User: The target is alpha-N-arabinofuranosidase 2 from Enterobacteriaceae.

Target sequence: MQTWPNPFIEQRADPYILHHEGQYYFIASVPEYDRLEIRRADSLEGLRSADEVVVWRKPDTGPMSQLIWAPELHWIDGKWYIYFAATHTQALDKLGMFQHRMFALECSDSDPLTGTWVEKGQIQTRSIPLRWMRPPLFTRENAGICGRKKPRISPVTRTCTCAKWKTRGR

Starting minibinder: SPYFLFELLANPHIEEATRVQLIRVLRERAGYSPEEVRRIAREDFGMSEEELDRLFRAYEESRQ

Modelled complex:
């Protein structure tokens, strides 16, 4: 009998997996909420033991300085993109809600683990999907790759459903 | 379900002031009693009594 630890990748939430050109890429919320990391492996199982590579760290101040979470990794029109949520403050608003906005990073290099990631600013939208305003969830559930829910596995890049992507990647 | 609020409450990387605000939301919006918040946080999310005492003290002070 084979059992999977829960979570599959310890202390990671909101996992996102991209299958691209024979490689599996993994990105998720980290419990420190202070950075973005990517893992890569030849197989889904290989992601468990793959080294994480920090590709971006939050600045100390500004609109992307707090609570980095819910990242997604995409390949769009020959470039890499990370979409993620961040806020200028951990404080809740009058309605008891976090104050997150959506941001993007772009990497024009072929290898997203070693390439240069450039901040592209806030994604322009009239509304932000609740999944990006919700805090990440960590859980000890059976089966799956990470956290409370199984990661979405995407063999192709997908666009954000909540807003028009500001940069088309050309 | 306020499960994600408890997960953040128990996360030591969240600023203390925000953790106190989370107690306020749980108590005053979600309707949990102080005893329920402490029990769930301790039993399901592994918070220590010391952490809970500190945060609840700050919460009570913030209400004045």
């Amino acid at each position: 009998m084979q059992t999977w630890p829960n979570p599959f990748i310890e202390q990671r939430a909101d996992p996102y997996i991209l299958h691209h050109e024979g490689q599996y890429y993994f990105i998720a919320s980290v419990p420190e909420y202070d950075r973005l990391e990517i893992r890569r492996a030849d197989s889904l199982e290989g992601l468990r033991s793959a080294d994480e590579v920090v590709v971006w760290r939050k600045p100390d101040t500004g609109p992307m300085s707090q609570l980095i979470w819910a990242p997604e990794l995409h390949w769009i029109d020959g470039k890499w993109y990370i979409y993620f949520a961040a806020t200028h403050t951990q404080a809740l608003d009058k309605l008891g809600m976090f104050q997150h906005r959506m941001f993007a990073l772009e990497c024009s290099d072929s290898d997203p683990l070693t390439g240069t990631w450039v901040e592209k600013g806030q994604i322009q939208t009239r509304s932000i999907p609740l999944r990006w305003m919700r805090p990440p969830l960590f859980t000890r559930e059976n089966a799956g790759i990470c956290g409370r829910k199984k990661p979405r596995i995407s063999p192709v890049t997908r666009t954000c459903t909540c807003a028009k992507w500001k940069t088309r990647g050309r | 379900s306020p499960y994600f609020l408890f997960e953040l409450l128990a996360n030591p990387h969240i600023e203390e002031a925000t953790r106190v605000q989370l107690i306020r939301v749980l108590r005053e919006r979600a309707g949990y009693s102080p005893e329920e918040v402490r029990r769930i946080a301790r039993e399901d999310f592994g918070m220590s009594e010391e952490e809970l005492d500190r945060l609840f003290r700050a919460y009570e002070e913030s209400r004045q």

Expert: All structures and binding changes here are computed rather than measured, and reflect how a structure prediction model judges each variant's interface.

User: The binder's loop residue Glu15 packs against the target's Gln90 and hydrogen-bonds to it through its own backbone. Assess whether Glu15→Thr damages binding.

Expert: It doesn't; predicted binding is stable, and the parent, our best design so far, stays. Thr15 keeps the backbone bond but loses the packing. As the pose shifts, the binder's His13 gains a backbone bond to Gln90 and its Leu8 leaves the target's Pro135, so gains and losses may cancel.

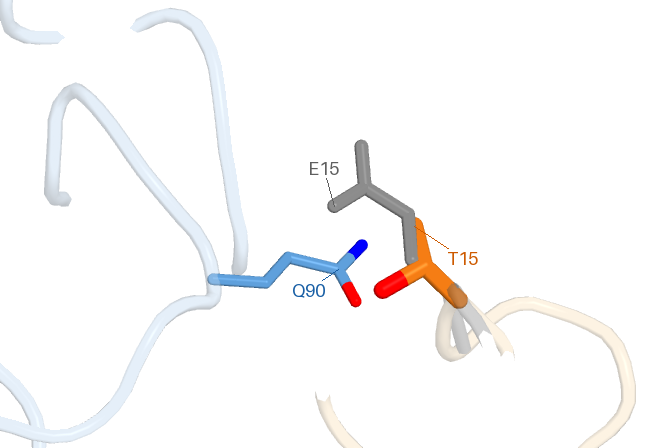
Glu15→Thr beside the target's Gln90, with the old binder laid onto the new pose, the old side chain gray, the new one orange and target residues blue. In every panel, a dashed line is a polar contact in that particular model; the description keeps to bonds found in a majority of the models.

User: What's Tyr3→Glu/Leu8→Phe/Arg29→Ser likely to do? Tyr3 has no steady target contact, Leu8 rests on the target's Tyr33, Phe98 and Pro135, and Arg29 hydrogen-bonds to its Leu95 backbone.

Expert: Likely diminish binding. Phe8 packs against the target's Tyr33, Trp69 and Phe98, while Glu3 and Ser29 make no lasting contact. Serine is probably too short to replace arginine, though the edits can't be judged separately.

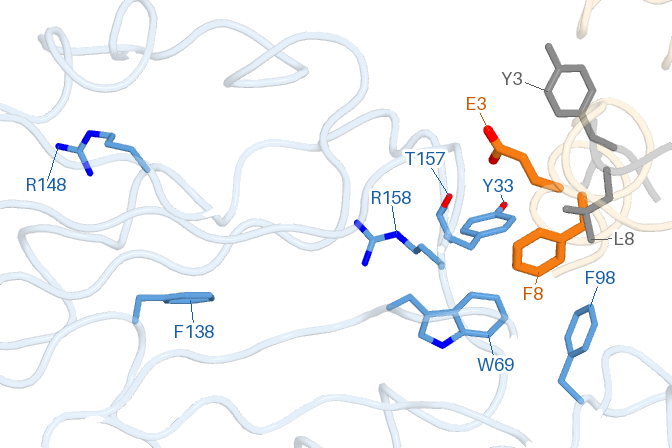
Leu8→Phe and Tyr3→Glu, with target residues including Tyr33, Trp69 and Phe98.

User: Would Glu7→Leu/Asn11→Ala bind better or worse than the parent? Glu7 lies against the target's Phe138, and Asn11 hydrogen-bonds to its Pro31 backbone.

Expert: Far worse, by prediction, with no reliable placement on the target. Alanine cannot make asparagine's side-chain hydrogen bond, which may matter, but the leucine could also contribute.

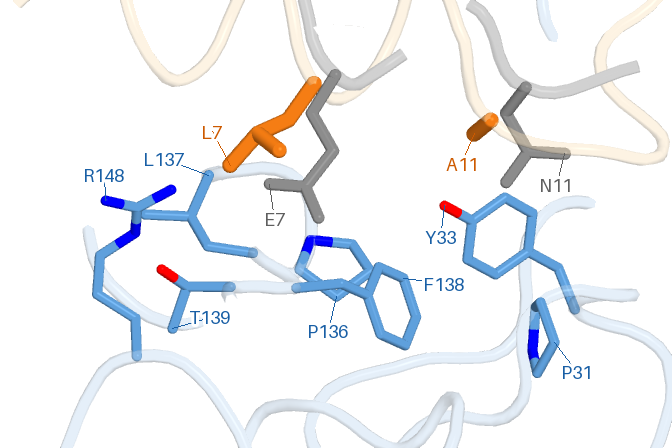
Glu7→Leu/Asn11→Ala laid onto the earlier pose, near the target's Pro31, Tyr33 and Phe138.

User: What happens to affinity with Glu15→Gln, at the loop position touching the target's Gln90?

Expert: Predicted affinity rises, and this becomes the parent. Gln15 keeps both the backbone bond and the packing, and the shifted pose brings the binder's Leu8 onto the target's Trp69. A neutral amide may suit this polar spot better than a charge, although threonine suggests that removing the charge isn't enough.

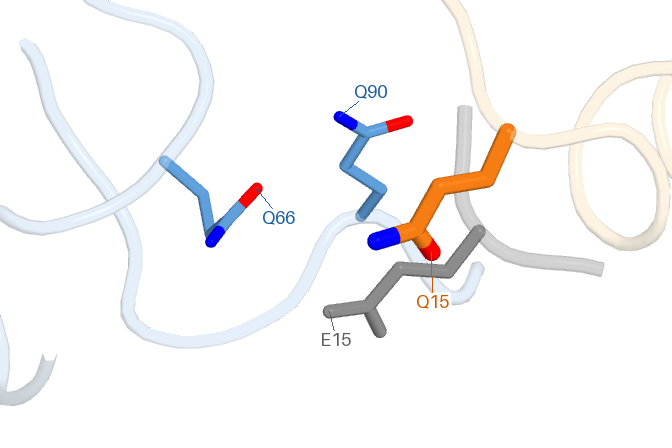
Glu15→Gln with the target's Gln66 and Gln90.

User: Does binding survive Leu5→Tyr/Glu43→Gln intact? Leu5, in the first helix, and Glu43, in the third, both lack steady target contacts.

Expert: Yes, and it is predicted to improve, so both edits carry forward. Tyr5 hydrogen-bonds to the target's Gly96 backbone, while Gln43 still makes no contact. Tyrosine's reach and hydroxyl offer a plausible explanation, but neither edit is tested alone.

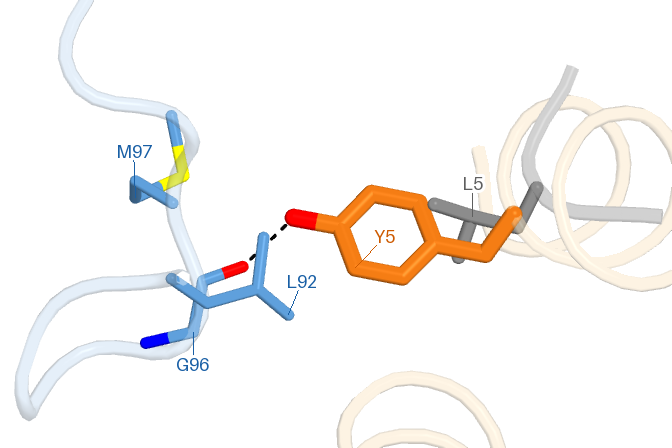
Leu5→Tyr with the target's Leu92, Gly96 and Met97.

User: Assess whether Gln15→Asn damages binding. Gln15 packs on the target's Gln90 and bonds to it through the backbone.

Expert: It doesn't; modelled binding is about the same, and the parent keeps Gln15. Asn15 retains the backbone bond and trades packing for a side-chain hydrogen bond to Gln90, which the binder's His13 backbone also reaches. Either amide seems to serve.

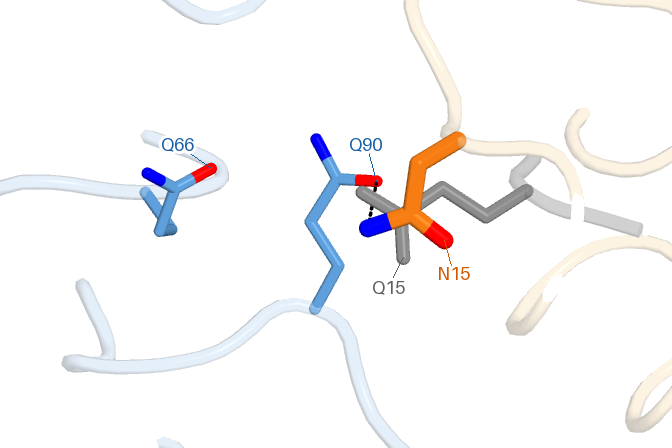
Gln15→Asn with the target's Gln66 and Gln90.

User: What's Gln21→Ile/Gly46→Gln likely to do? Gln21, in the second helix, lies against the target's Leu92 and hydrogen-bonds to its backbone. Gly46 is a loop residue without steady contact.

Expert: Likely diminish binding sharply; the model cannot settle on a pose. Isoleucine has no polar group for that bond. Replacing a loop glycine might also strain the binder's fold.

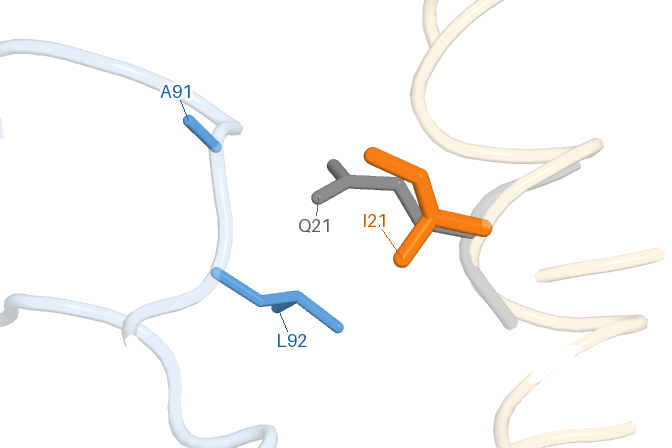
Gln21→Ile with the target's Ala91 and Leu92.

User: Would Leu22→Met bind better or worse? Leu22, also in the second helix, sits against the target's Leu92 and Phe98.

Expert: Worse than the parent, the model predicts. Met22 touches the same residues, but the pose moves. The binder's Tyr5, Thr18 and Gln21 lose their hydrogen bonds to the target's backbone, though Thr18 finds another bond to Gln90. The longer side chain may hold the helix out of position.

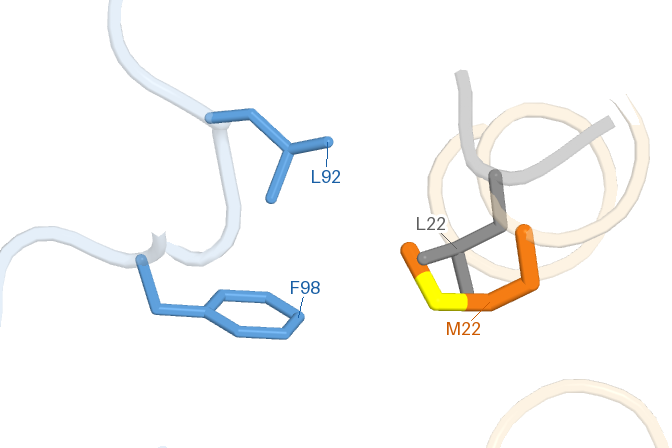
Leu22→Met with the target's Leu92 and Phe98.

User: What happens to affinity with Thr18→Ile/Gln21→Asn/Val25→Thr? Thr18 bonds to the target's Gln90 backbone and packs on Gln90 and Phe98. Gln21 holds the target's Leu92, and Val25 grazes its Leu92 and Gly96.

Expert: Predicted affinity falls steeply, and no convincing complex emerges. Isoleucine lacks threonine's hydroxyl and asparagine is shorter than glutamine, so the helix may lose its bonds to the target's backbone. No single edit can be blamed.

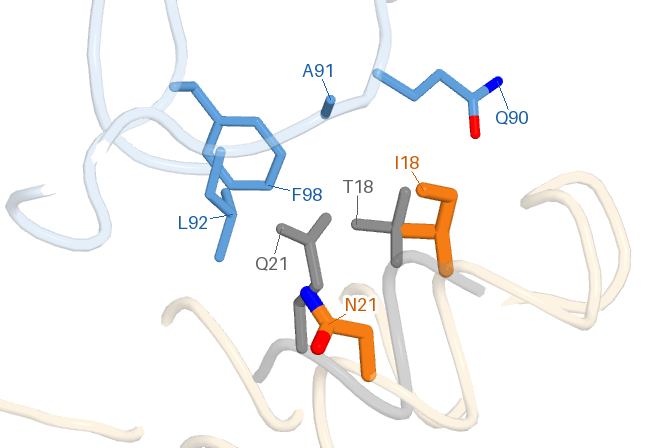
Thr18→Ile and Gln21→Asn with the target's Gln90, Ala91, Leu92 and Phe98.

User: Does binding survive Ile14→Ser/Phe45→Asn intact? Loop residue Ile14 rests on the target's Tyr33; Phe45, in the third helix, has no steady target contact.

Expert: No, it weakens greatly in the prediction, leaving the pose uncertain. Serine offers little surface to an aromatic ring, and losing Phe45 could loosen the binder's own packing. Either might be responsible.

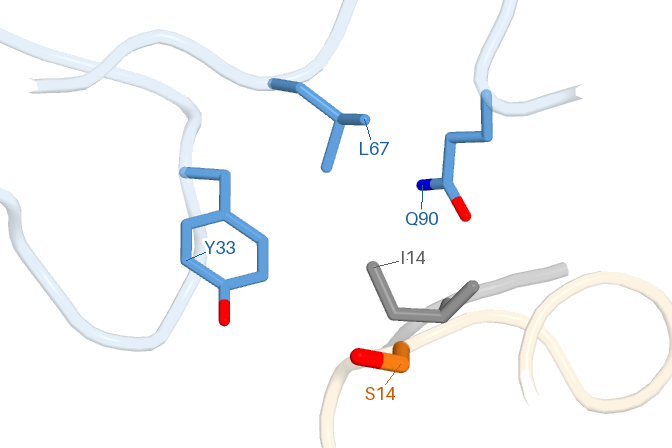
Ile14→Ser with the target's Tyr33, Leu67 and Gln90.

User: Assess whether Leu22→His, against the target's Leu92 and Phe98, damages binding.

Expert: It does; predicted binding suffers badly, with no dependable pose. A rigid, polar ring probably fits this greasy patch poorly. Together with methionine, it suggests that both shape and hydrophobicity count here.

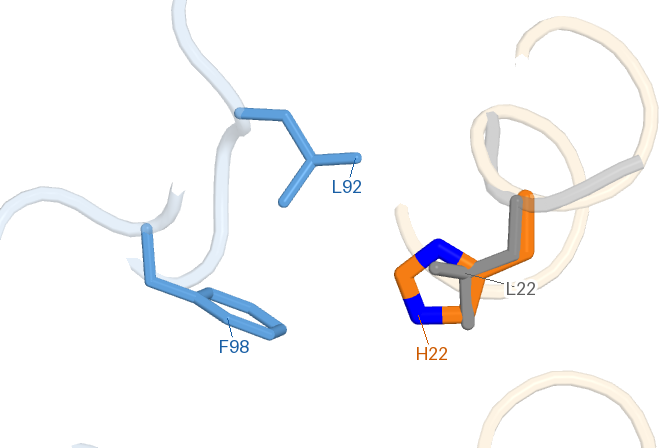
Leu22→His with the target's Leu92 and Phe98.

User: What's Glu7→Asp/Gln21→Glu likely to do? In this parent, Glu7 packs on the target's Phe138 and bonds to the backbone of Phe138 and Thr139. Gln21 bonds to the target's Leu92 backbone.

Expert: Likely diminish binding a great deal. Asp7 keeps the Phe138 bond and packs on the target's Leu137, but loses Thr139. Glu21 still touches Leu92 without the hydrogen bond. A carboxylate cannot donate to a backbone carbonyl as an amide can, which may explain the drop, though Asp7 could share in it.

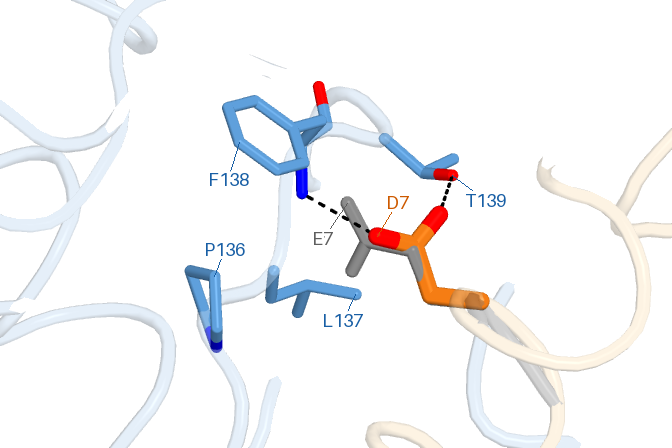
Glu7→Asp with the target's Leu137, Phe138 and Thr139, the old binder laid onto the new pose.

User: Would Leu22→Tyr/Gly46→Phe bind better or worse? Leu22 meets the target's Leu92 and Phe98, while Gly46 has no lasting contact.

Expert: Much worse, by prediction, and the model can't place it with confidence. Tyrosine may be too bulky for leucine's niche, in keeping with the other replacements there, but the lost glycine clouds the interpretation.

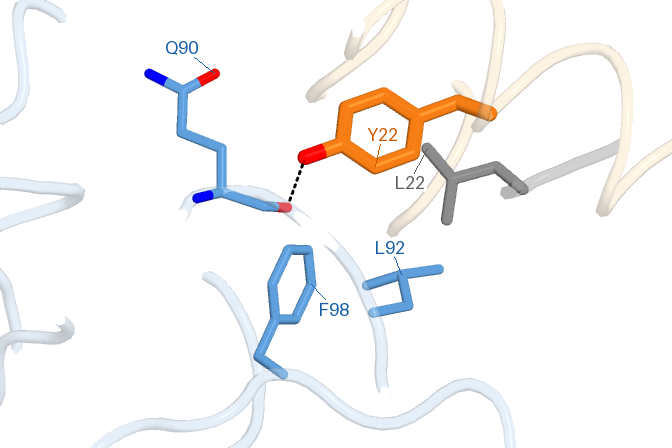
Leu22→Tyr with the target's Gln90, Leu92 and Phe98.

User: What happens to affinity with Asn11→Thr? In this parent, loop residue Asn11 only brushes the target's Pro31 and Tyr33.

Expert: Computed affinity falls sharply, with no trustworthy pose. Such light contacts don't explain that. Asparagine may shape the binder's loop, or supply the Pro31 bond seen in the starting design, in a way threonine cannot.

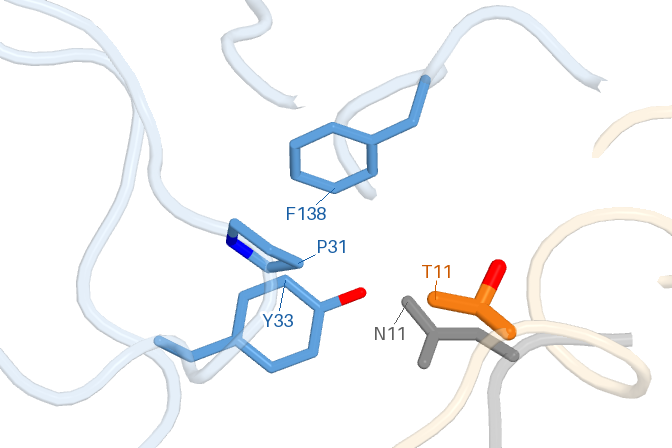
Asn11→Thr with the target's Pro31, Tyr33 and Phe138.

User: Does binding survive Tyr5→Leu/Arg29→Ile intact? Tyr5 bonds to the target's Gly96 backbone; Arg29 packs on its Leu95 and bonds to that backbone.

Expert: No, it is predicted to weaken. Leu5 loses steady contact, and Ile29 merely skims Leu95 and Gly96. Neither side chain can hydrogen-bond, which probably loosens the hold on this target loop.

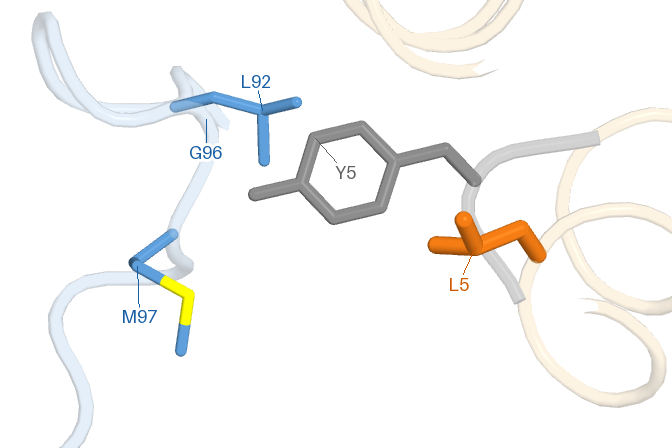
Tyr5→Leu with the target's Leu92, Gly96 and Met97.

User: Assess whether Pro2→Ala/Tyr3→Arg/Val25→Ala damages binding. Pro2 and Tyr3 have no steady target contacts, and Val25 grazes the target's Leu92 and Gly96.

Expert: It doesn't; predicted binding improves, making this the parent. Ala2 and Arg3 make no lasting contact and Ala25 remains marginal, but the pose shifts and the binder's Tyr5 now packs on the target's Phe98. A smaller residue at 25 might allow closer seating, though the contacts don't single out an edit.

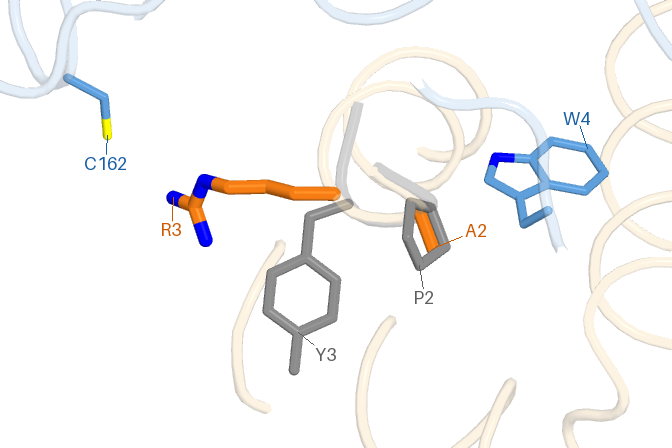
Tyr3→Arg and Pro2→Ala with the target's Trp4 and Cys162, the old binder laid onto the new pose.

User: What's Tyr5→Met/Glu7→Ile/Ala25→Lys likely to do? Tyr5 engages the target's Gly96 and Phe98, Glu7 now has no steady contact, and Ala25 skims the target's Leu92 and Gly96.

Expert: Likely diminish binding greatly. Met5 loses tyrosine's contacts, and Ile7 only brushes the target's Phe138. Lys25 packs on Gly96 and bonds to its backbone, yet that apparently fails to compensate. The lost tyrosine and crowding by lysine are both possible causes.

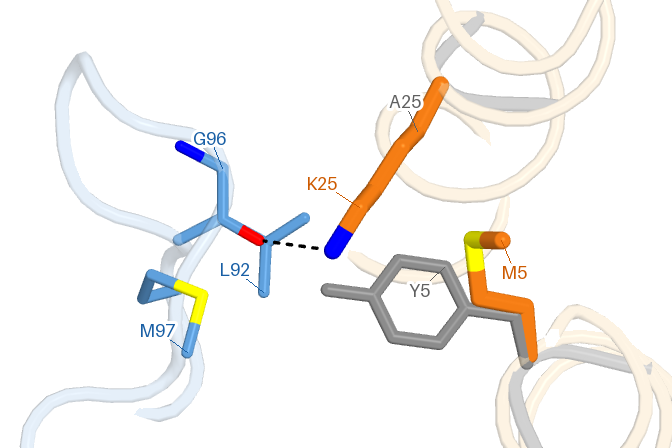
Tyr5→Met and Ala25→Lys with the target's Leu92, Gly96 and Met97, the old binder laid onto the new pose.

User: Which design is best overall, and what does this target want from a binder?

Expert: The best carries Pro2→Ala/Tyr3→Arg/Leu5→Tyr/Glu15→Gln/Val25→Ala/Glu43→Gln. It is predicted to bind far better than the start, with a confidently modelled interface.

Final sequence: SARFYFELLANPHIQEATRVQLIRALRERAGYSPEEVRRIARQDFGMSEEELDRLFRAYEESRQ

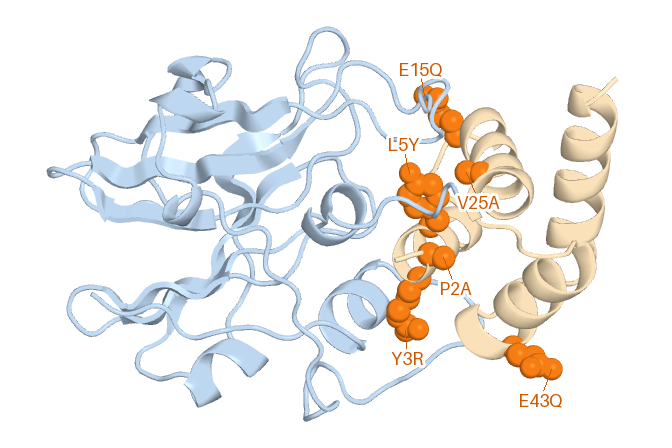
The final complex, with the target pale blue, the binder pale orange and side chains that differ from the start as orange spheres.

The predictions favor hydrophobic packing on the target's aromatic loop residues. The binder's Leu8 meets Tyr33, Trp69 and Phe98, its Phe4 meets Trp69, its Ile14 meets Tyr33, and its Leu22 meets Phe98. Leucine is preferred at 22, where methionine and histidine each fare worse.

Around that patch, they favor side chains that hydrogen-bond to the target's backbone: the binder's Tyr5 to Gly96, Asn11 to Pro31, Thr18 to Gln90 and Gln21 to Leu92. They also favor a neutral amide at binder position 15, and keeping Arg29 against the target's Leu95.

They disfavor threonine at binder position 11. With less certainty, since these edits come in groups, they argue against removing or shortening those hydrogen-bonding side chains, an acid at 21, serine at 14, a bulky residue at 22 or 25, and replacing the binder's Phe45 or Gly46.